Designing a nanobody against a DUF1566 domain-containing protein

The target is a DUF1566 domain-containing protein from Parabacteroides distasonis.

Target sequence: MGGGKIDYDKYPNGVYILHVNGKLYTRAEWNAAWNDSAVGVALKTDNCRFVIAPEGLDEDNLPWSKYGAYEEVPGVTTTTEETIAIDDYKGEANTAAIVSHYGAGTDYAVGWCANYTFKNGAKGYLGACGEWLEAFNNKAEIDACMNLITGGIAIKAPYYYSSTQYDFYSAWGLTWSRKDVYANSKSIGFYVRPFAPLE

Starting nanobody, numbered sequentially along the chain: QVQLQESGGGLVQAGGSLRLSCAASGSDLSQNPMGWYRQAPGKQREFVAISLGDRIKLAGSVKGRFTISRDNAKNTVYLQMNSLEPEDTAVYYCNVEEYFREYWGQGTQVTVSA

The two are predicted to dock like this:
């Protein structure tokens, strides 16, 4: 069995910076000398845990679907009800289903996330609506951590897609500047920020 | 570049009907989402209807009263509005989505008097 395995179940819920060594550090514990060694900003809650990329696609944007492909993608959490969407934590599984459906490629939001590689070698996914909402509920500390690390780019308004599907035309997303969860057209370009599993 | 021209707005009494048209120029948009949004004074622009291929979607507030149809040969989308209510009063905007961008018409005023 491998030595040095980190058990993330032992960490309290909260916001952390993930070091390339696999350890989680709170903002108070973080050493400025480690700013180049940050993988991203991690969140652990009762419902989910993940790391948010220190960067994304925020000067150029991408649609949720491949151009001209306006269908309901199978195997993805799909709902027209906000109360169900905000309880979706299956971003990694949703991403896998969407990539299986459309194929690999960086010309659409989910594919771009799946192609993104974190400093620790993890592949990205597009966070589900519930994961994004959990992140927003911790916005102040996530923003503070993002501002410390080398290459960290603020998560910005106006809108980020989630991997949670609304119907054949729309997908769920969230504005970071305020708690505003709603669905938009899959064919319009929006900002993209990858997540990765925390183990 | 796509250009959109709405027509058919006006003043109507509650319970009445209007038909809006939106003609698009530029390219073949038969496979692109085309539809309608509306904005009442002091409110955010809201979705009304979309036509996409052979599928349509209507906002819940207009189901049963509004229908959307499309004439691809004329690059034109239509909004049939029946059983109009004063709360339907708004500027109605035509919308098309092409290559990740939205294009909007200038709007047509619909006013429903009590």
């Amino acid at each position: 069995m491998g030595g040095g395995k980190i058990d993330y179940d032992k960490y309290p819920n909260g916001v952390y910076i993930l070091h390339v060594n696999g350890k989680l550090y709170t903002r108070a514990e973080w050493n400025a000398a480690w700013n180049d060694s940050a993988v991203g900003v991690a969140l652990k809650t009762d419902n989910c845990r993940f790391v948010i990329a220190p960067e994304g696609l925020d000067e150029d944007n991408l649609p949720w679907s491949k151009y001209g492909a306006y269908e309901e993608v199978p195997g993805v959490t799909t709902t027209t009800e906000e109360t169900i969407a905000i309880d979706d934590y299956k971003g990694e599984a949703n991403t896998a289903a969407i990539v299986s459906h459309y194929g690999a490629g960086t010309d659409y939001a989910v594919g771009w996330c799946a192609n993104y590689t974190f400093k620790n070698g993890a592949k990205g996914y597009l966070g589900a609506c519930g994961e994004w909402l959990e992140a927003f509920n911790n916005k102040a500390e996530i923003d503070a951590c993002m501002n410390l690390i080398t290459g960290g780019i603020a998560i910005k308004a106006p809108y980020y897609y989630s991997s949670t599907q609304y119907d054949f035309y729309s997908a769920w997303g969230l504005t970071w500047s305020r708690k505003d969860v709603y669905a938009n057209s899959k064919s319009i370009g929006f900002y993209v920020r990858p997540f990765a599993p925390l183990e | 570049q796509v250009q959109l021209q709405e027509s058919g707005g006006g003043l109507v009494q509650a319970g009445g009907s209007l038909r809006l048209s939106c003609a698009a120029s530029g390219s073949d948009l038969s496979q692109n989402p085309m539809g309608w949004y509306r904005q009442a004074p002091g409110k955010q622009r809201e979705f009304v209807a979309i036509s996409l291929g052979d599928r349509i979607k209507l906002a819940g507030s207009v189901k049963g009263r509004f229908t959307i149809s499309r004439d691809n040969a004329k690059n034109t989308v239509y909004l049939q509005m029946n059983s109009l209510e004063p709360e339907d009063t708004a500027v109605y905007y035509c919308n098309v989505e092409e290559y990740f961008r939205e294009y909007w018409g200038q709007g047509t005023q619909v006013t429903v008097s009590a």

All structures and binding changes here are computed predictions, not measurements.

The first step is Pro33Asp/Glu97Arg/Phe100Leu. In CDR1, Pro33 rests against target Tyr70 and Tyr169. In CDR3, Glu97 hydrogen-bonds to target Tyr169, Ser185 and Ser187, while Phe100 lies against target Pro63 and Tyr67. The variant is predicted to bind far more weakly and has no reliable pose. Reversing the charge of a hydrogen-bond acceptor is a plausible cause, but the three effects cannot be separated.

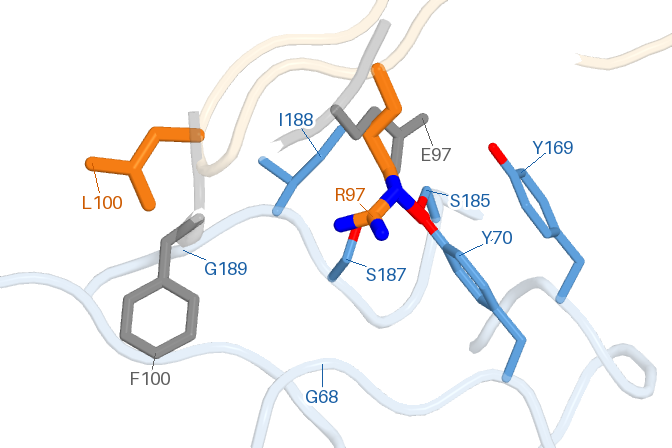
Glu97Arg/Phe100Leu near target Tyr169, Ser185 and Gly189, with old side chains gray, new ones orange and target residues blue. Throughout, dashed lines are the polar contacts of just the one model drawn; the text goes by what most predictions agree on, which may be fewer bonds.

Step two, again from the start, is Glu97Val/Glu102Val. Both CDR3 glutamates touch target Ile188. The pair is predicted to diminish binding greatly, leaving no trustworthy contacts. Valine might suit an isoleucine neighbor, but it cannot replace the hydrogen bonds of Glu97.

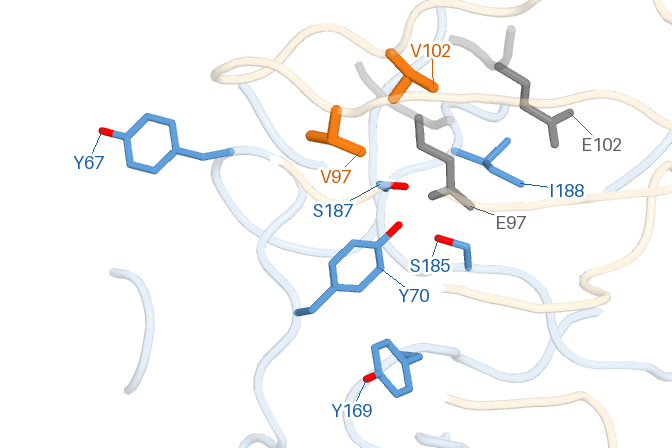
Glu97Val/Glu102Val beside target Tyr169, Ser185 and Ile188.

Step three, Pro33Ala/Ile50Val, trims two residues that contact target Tyr169, one in CDR1 and one in CDR2. This variant is predicted to bind more tightly and becomes the working design. Val50 still meets that tyrosine, whereas Ala33 only grazes the target. Binder Lys57 gains packing against target Asp167 and Tyr169, and binder Gln44 hydrogen-bonds to target Asp180, although other contacts disappear, including the bond from binder Asn32 to target Tyr67. Smaller side chains may let the nanobody settle differently.

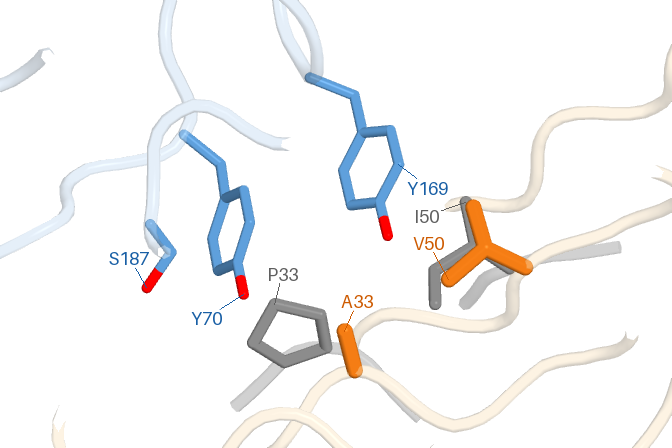
Pro33Ala/Ile50Val beside target Tyr70 and Tyr169.

Step four is Leu52Phe/Arg101Val. Leu52 in CDR2 leans on target Tyr70, and Arg101 in CDR3 just brushes target Ile188. The substitutions are predicted to destabilize the complex severely, and its geometry becomes uncertain. The phenyl ring may be too bulky, though the lost arginine could also matter.

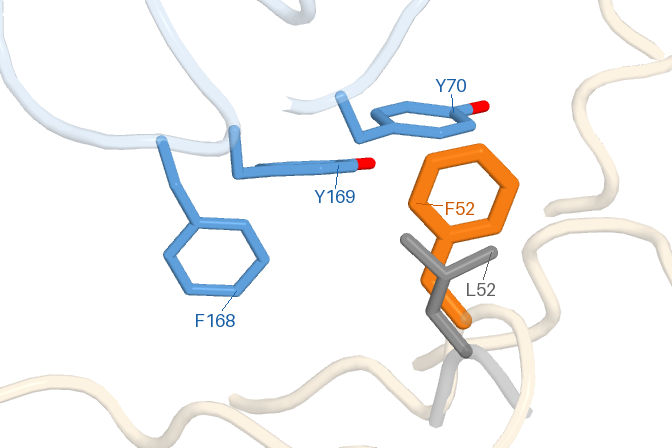
Leu52Phe overlaid on the earlier pose, near target Tyr70, Phe168 and Tyr169.

Step five is Glu97Asn alone. In the working design, this glutamate hydrogen-bonds to target Tyr70, Tyr169 and Ser185. Binding is predicted to be much weaker, with no dependable pose. Asparagine is shorter and neutral, which suggests that these target hydroxyls need the reach of glutamate, its charge, or both.

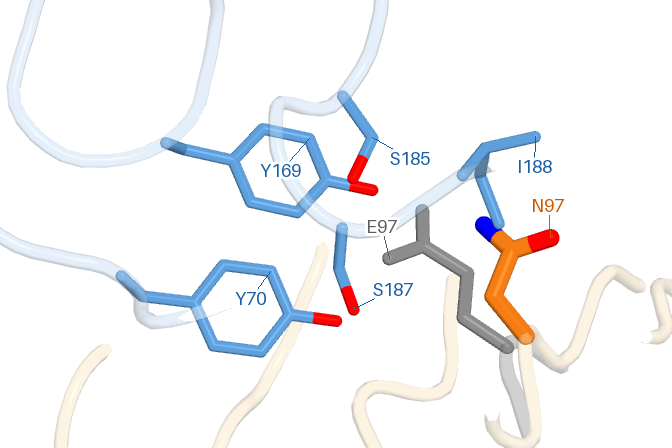
Glu97Asn overlaid on the earlier pose, among target Tyr70, Tyr169 and Ser185.

Step six is Arg55Asn/Arg101Lys/Glu102Asp. Arg55 in CDR2 lies against target Phe168 and hydrogen-bonds to the backbone of target Tyr70, while the other two sit by target Ile188. Together they are predicted to diminish binding sharply, and the nanobody cannot be placed with confidence. All three side chains shorten, and asparagine may fail to span both partners of Arg55.

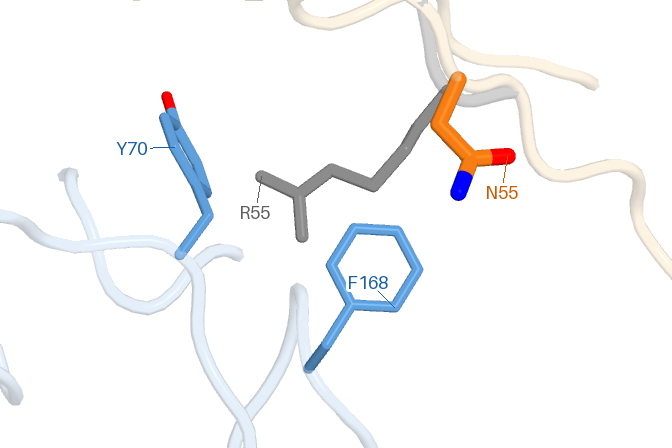
Arg55Asn overlaid on the earlier pose, beside target Tyr70 and Phe168.

Step seven is Ala33Val/Phe100His. Ala33 skims target Tyr70 and Tyr169. Phe100 contacts target Pro63 and Tyr67 and shares a backbone hydrogen bond with target Gly189. The complex is predicted to be far less stable, with no clear arrangement. Valine may crowd the tyrosines, or the more polar histidine may pack poorly.

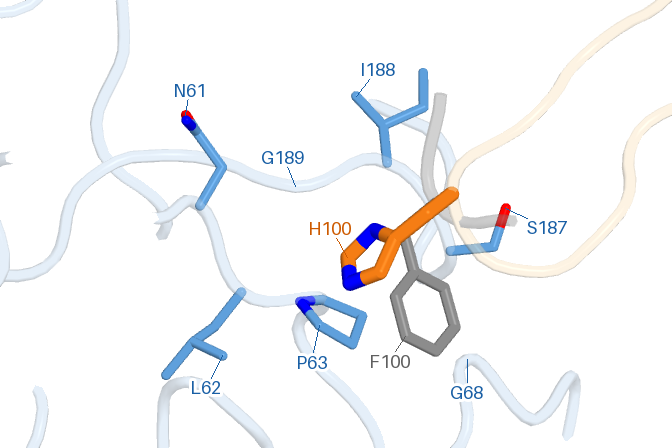
Phe100His near target Pro63, Gly68 and Gly189.

Step eight, Ala33Thr/Val50His/Glu97Gln, changes three residues surrounding target Tyr169. The variant is predicted to bind much more weakly, and its interface is unresolved. Glutamine keeps the length of glutamate without its charge, but added bulk at 33 and 50 could equally explain the loss.

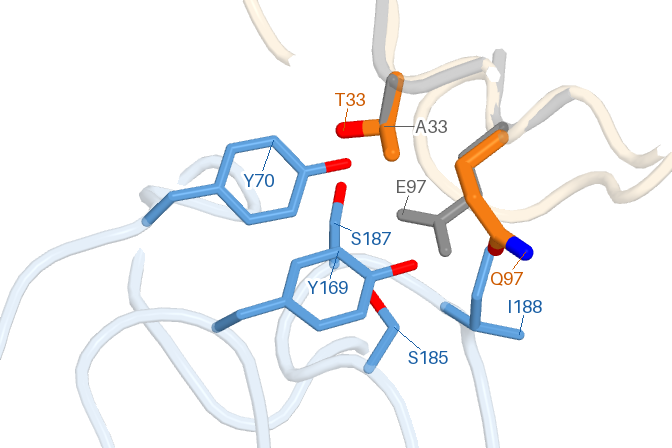
Ala33Thr/Glu97Gln overlaid on the earlier pose, near target Tyr70, Tyr169 and Ser185.

Step nine is Ala33Trp/Glu97Met/Phe100Leu. The first two positions face target Tyr70 and Tyr169, and the third faces target Pro63 and Tyr67. Predicted binding diminishes steeply, and no credible pose emerges. Methionine cannot reproduce a carboxylate's hydrogen bonds, and tryptophan probably needs more room than alanine leaves.

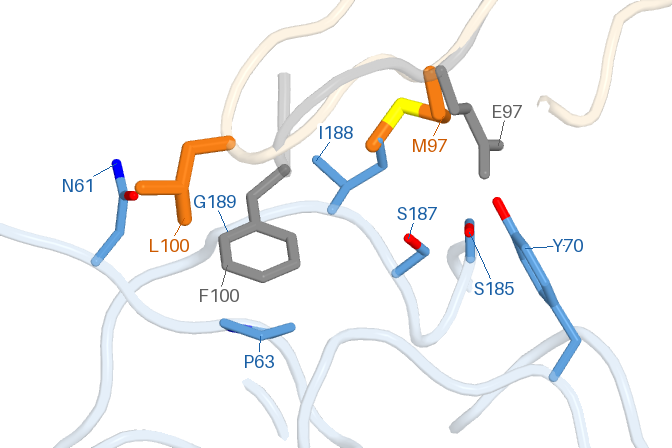
Glu97Met/Phe100Leu overlaid on the earlier pose, near target Pro63, Tyr70 and Ser185.

Step ten, Val50Ile/Arg55Leu, restores the original residue beside target Tyr169 and replaces the arginine bridging target Tyr70 and Phe168. This is predicted to destabilize the complex greatly, leaving its contacts uncertain. Leucine has no side-chain donor for the target backbone, a likely cost, though the change at 50 may contribute.

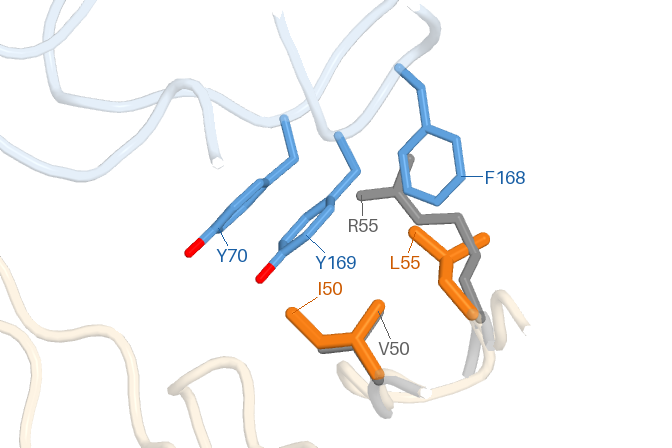
Val50Ile/Arg55Leu overlaid on the earlier pose, beside target Tyr70, Phe168 and Tyr169.

Step eleven, Val50Ile/Phe100Tyr, enlarges the residue on target Tyr169 and adds a hydroxyl to the ring on target Pro63 and Tyr67. The nanobody is predicted to bind far more weakly. Ile50 retains its contact, but Tyr100 keeps only target Pro63, losing Tyr67 and the backbone bond to Gly189. Binder Lys57 also loses its packing against target Asp167. The interface seems to shift, and either substitution could be responsible.

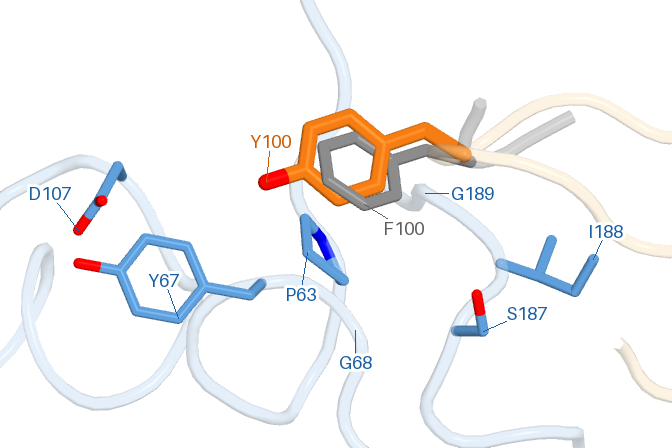
Phe100Tyr near target Pro63, Tyr67 and Gly189.

Step twelve is Leu52Val/Glu97Arg. Both old residues touch target Tyr70, by packing and by a hydrogen bond respectively. The pair is predicted to diminish binding heavily, without a reliable pose. Arginine puts donors where the target hydroxyls had an acceptor, probably the same loss of complementarity seen in other replacements of Glu97.

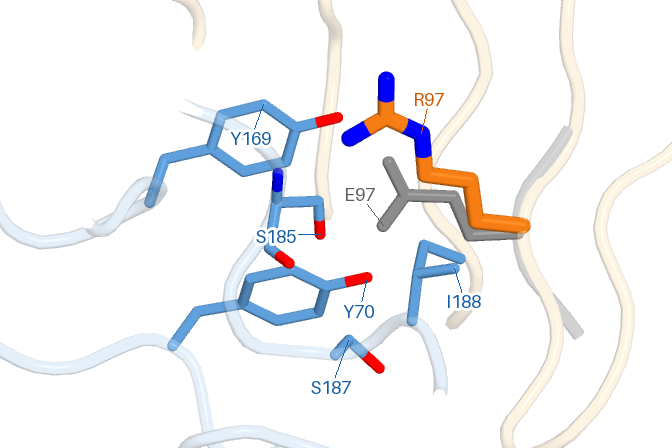
Glu97Arg overlaid on the earlier pose, among target Tyr70, Tyr169 and Ser185.

Step thirteen, Val50Trp, changes only the valine against target Tyr169. It is predicted to destabilize the complex severely, and no convincing interface forms. The likely reason is that this space is too tight for an indole ring.

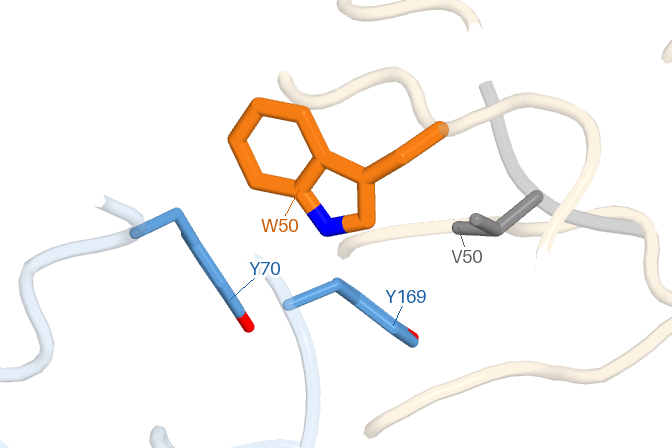
Val50Trp beside target Tyr70 and Tyr169.

Step fourteen is Lys57Gln/Phe100Tyr. Lys57 in CDR2 forms a salt bridge with target Asp167 and a hydrogen bond with target Ser170, while Phe100 covers target Pro63 and Tyr67. Much weaker binding is predicted, with the pose in doubt. Neutral glutamine cannot keep the salt bridge, which may account for some of the loss.

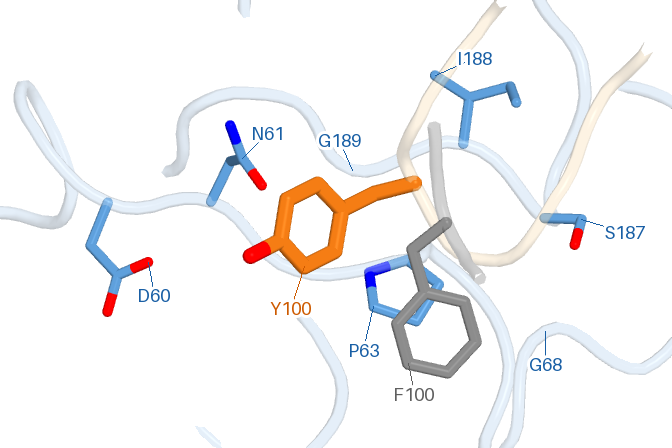
Phe100Tyr overlaid on the earlier pose, near target Pro63, Gly68 and Gly189.

Step fifteen, still built on the design from step three, is Leu52Ile, at the residue resting on target Tyr70. It is predicted to boost binding and is carried forward. Ile52 reaches both target Tyr70 and Tyr169, and binder Ala33 now sits against the former. Binder Gln44 loses its bond to target Asp180, and binder Glu102 loosens from target Ile188. Since leucine and isoleucine are the same size, the gain probably comes from shape, with branching nearer the backbone fitting the two rings better.

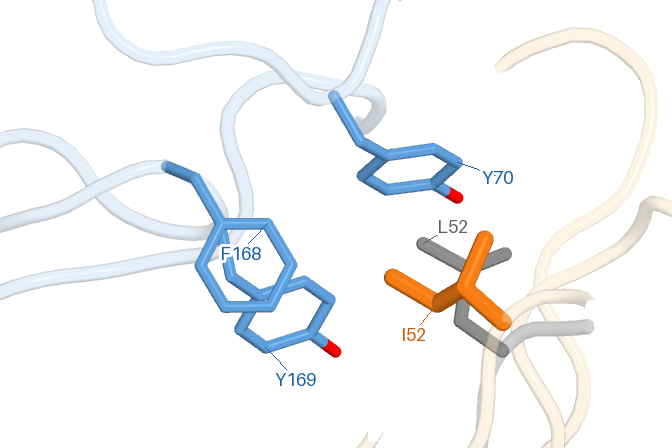
Leu52Ile beside target Tyr70, Phe168 and Tyr169.

Step sixteen is Lys57Arg/Phe100Tyr/Glu102Arg. Lys57 pairs with target Asp167 and Ser170, Phe100 lies along target Pro63, Tyr67 and Gly68, and Glu102 scarcely reaches target Ile188. The combination is predicted to stabilize the complex and becomes the working design. Arg57 keeps both polar links and lies against target Tyr166 and Tyr169. Tyr100 holds target Pro63, Tyr67 and the Gly189 backbone bond. Arg102 rests on target Ile188 and hydrogen-bonds to target Asn184.

The long arginines plausibly help by combining packing with polar contacts, but neither is tested alone. Tyr100 also appears in steps eleven and fourteen, so it may depend on its neighbors or simply be tolerated here.

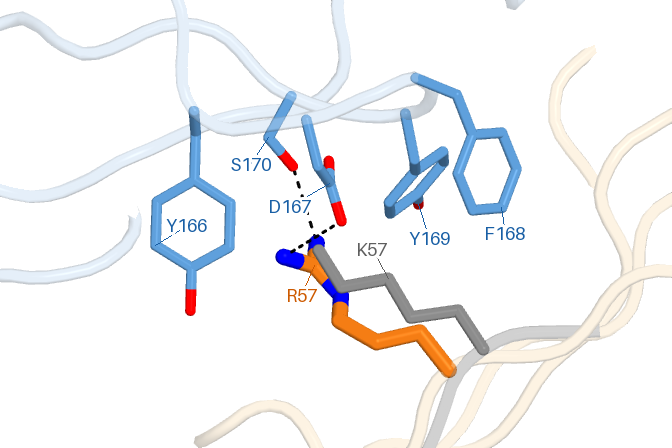
Lys57Arg beside target Tyr166, Asp167, Tyr169 and Ser170.

Step seventeen is Gln31Tyr/Ile52Asp/Arg57Asn. Gln31 in CDR1 lightly touches target Tyr70, Ile52 contacts target Tyr70 and Tyr169, and Arg57 pairs with target Asp167. The variant is predicted to bind far more weakly, lacks a dependable pose and is set aside. Placing a charge at a hydrophobic contact and removing a salt bridge are both likely to be costly.

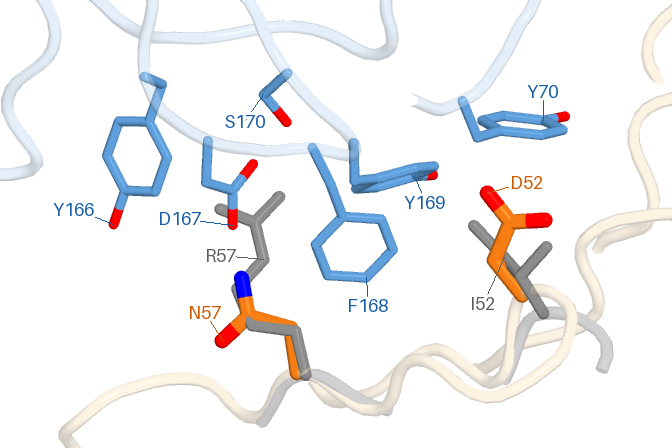
Ile52Asp/Arg57Asn overlaid on the earlier pose, near target Tyr70, Asp167 and Tyr169.

The best design is therefore that of step sixteen, carrying Pro33Ala/Ile50Val/Leu52Ile/Lys57Arg/Phe100Tyr/Glu102Arg. It is predicted to bind far more tightly than the start, through a confidently modelled interface.

Final sequence: QVQLQESGGGLVQAGGSLRLSCAASGSDLSQNAMGWYRQAPGKQREFVAVSIGDRIRLAGSVKGRFTISRDNAKNTVYLQMNSLEPEDTAVYYCNVEEYYRRYWGQGTQVTVSA

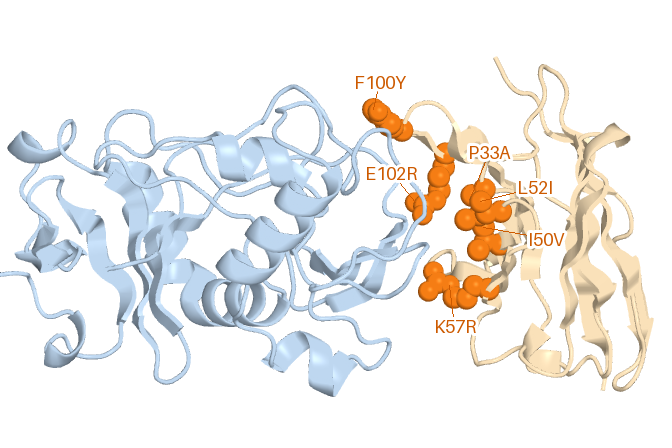
The whole final complex, with the target pale blue, the binder pale orange and side chains that differ from the start as orange spheres.

The predictions favor a binder that fits closely around target Tyr70 and Tyr169, using compact nonpolar side chains: alanine at 33, valine at 50 and isoleucine at 52. Binder Glu97 supplies the acceptor for those two hydroxyls and for target Ser185, and every variant that replaces it is predicted to bind far more weakly.

Around this center, the predictions favor long, positive side chains, with binder Arg55 at target Phe168 and the Tyr70 backbone, binder Arg57 at target Asp167 and Ser170, and binder Arg102 at target Asn184 and Ile188. Binder position 100 suits a phenylalanine or tyrosine that covers target Pro63 and Tyr67 while preserving the backbone bond to Gly189.

The clearest things to avoid, each shown by a single substitution, are a very bulky residue at 50 and a shorter, neutral one at 97. Enlarging 33 or 52, putting a charge at 52, and removing the positive charge at 55 or 57 also look unfavorable, although that evidence comes only from combined substitutions.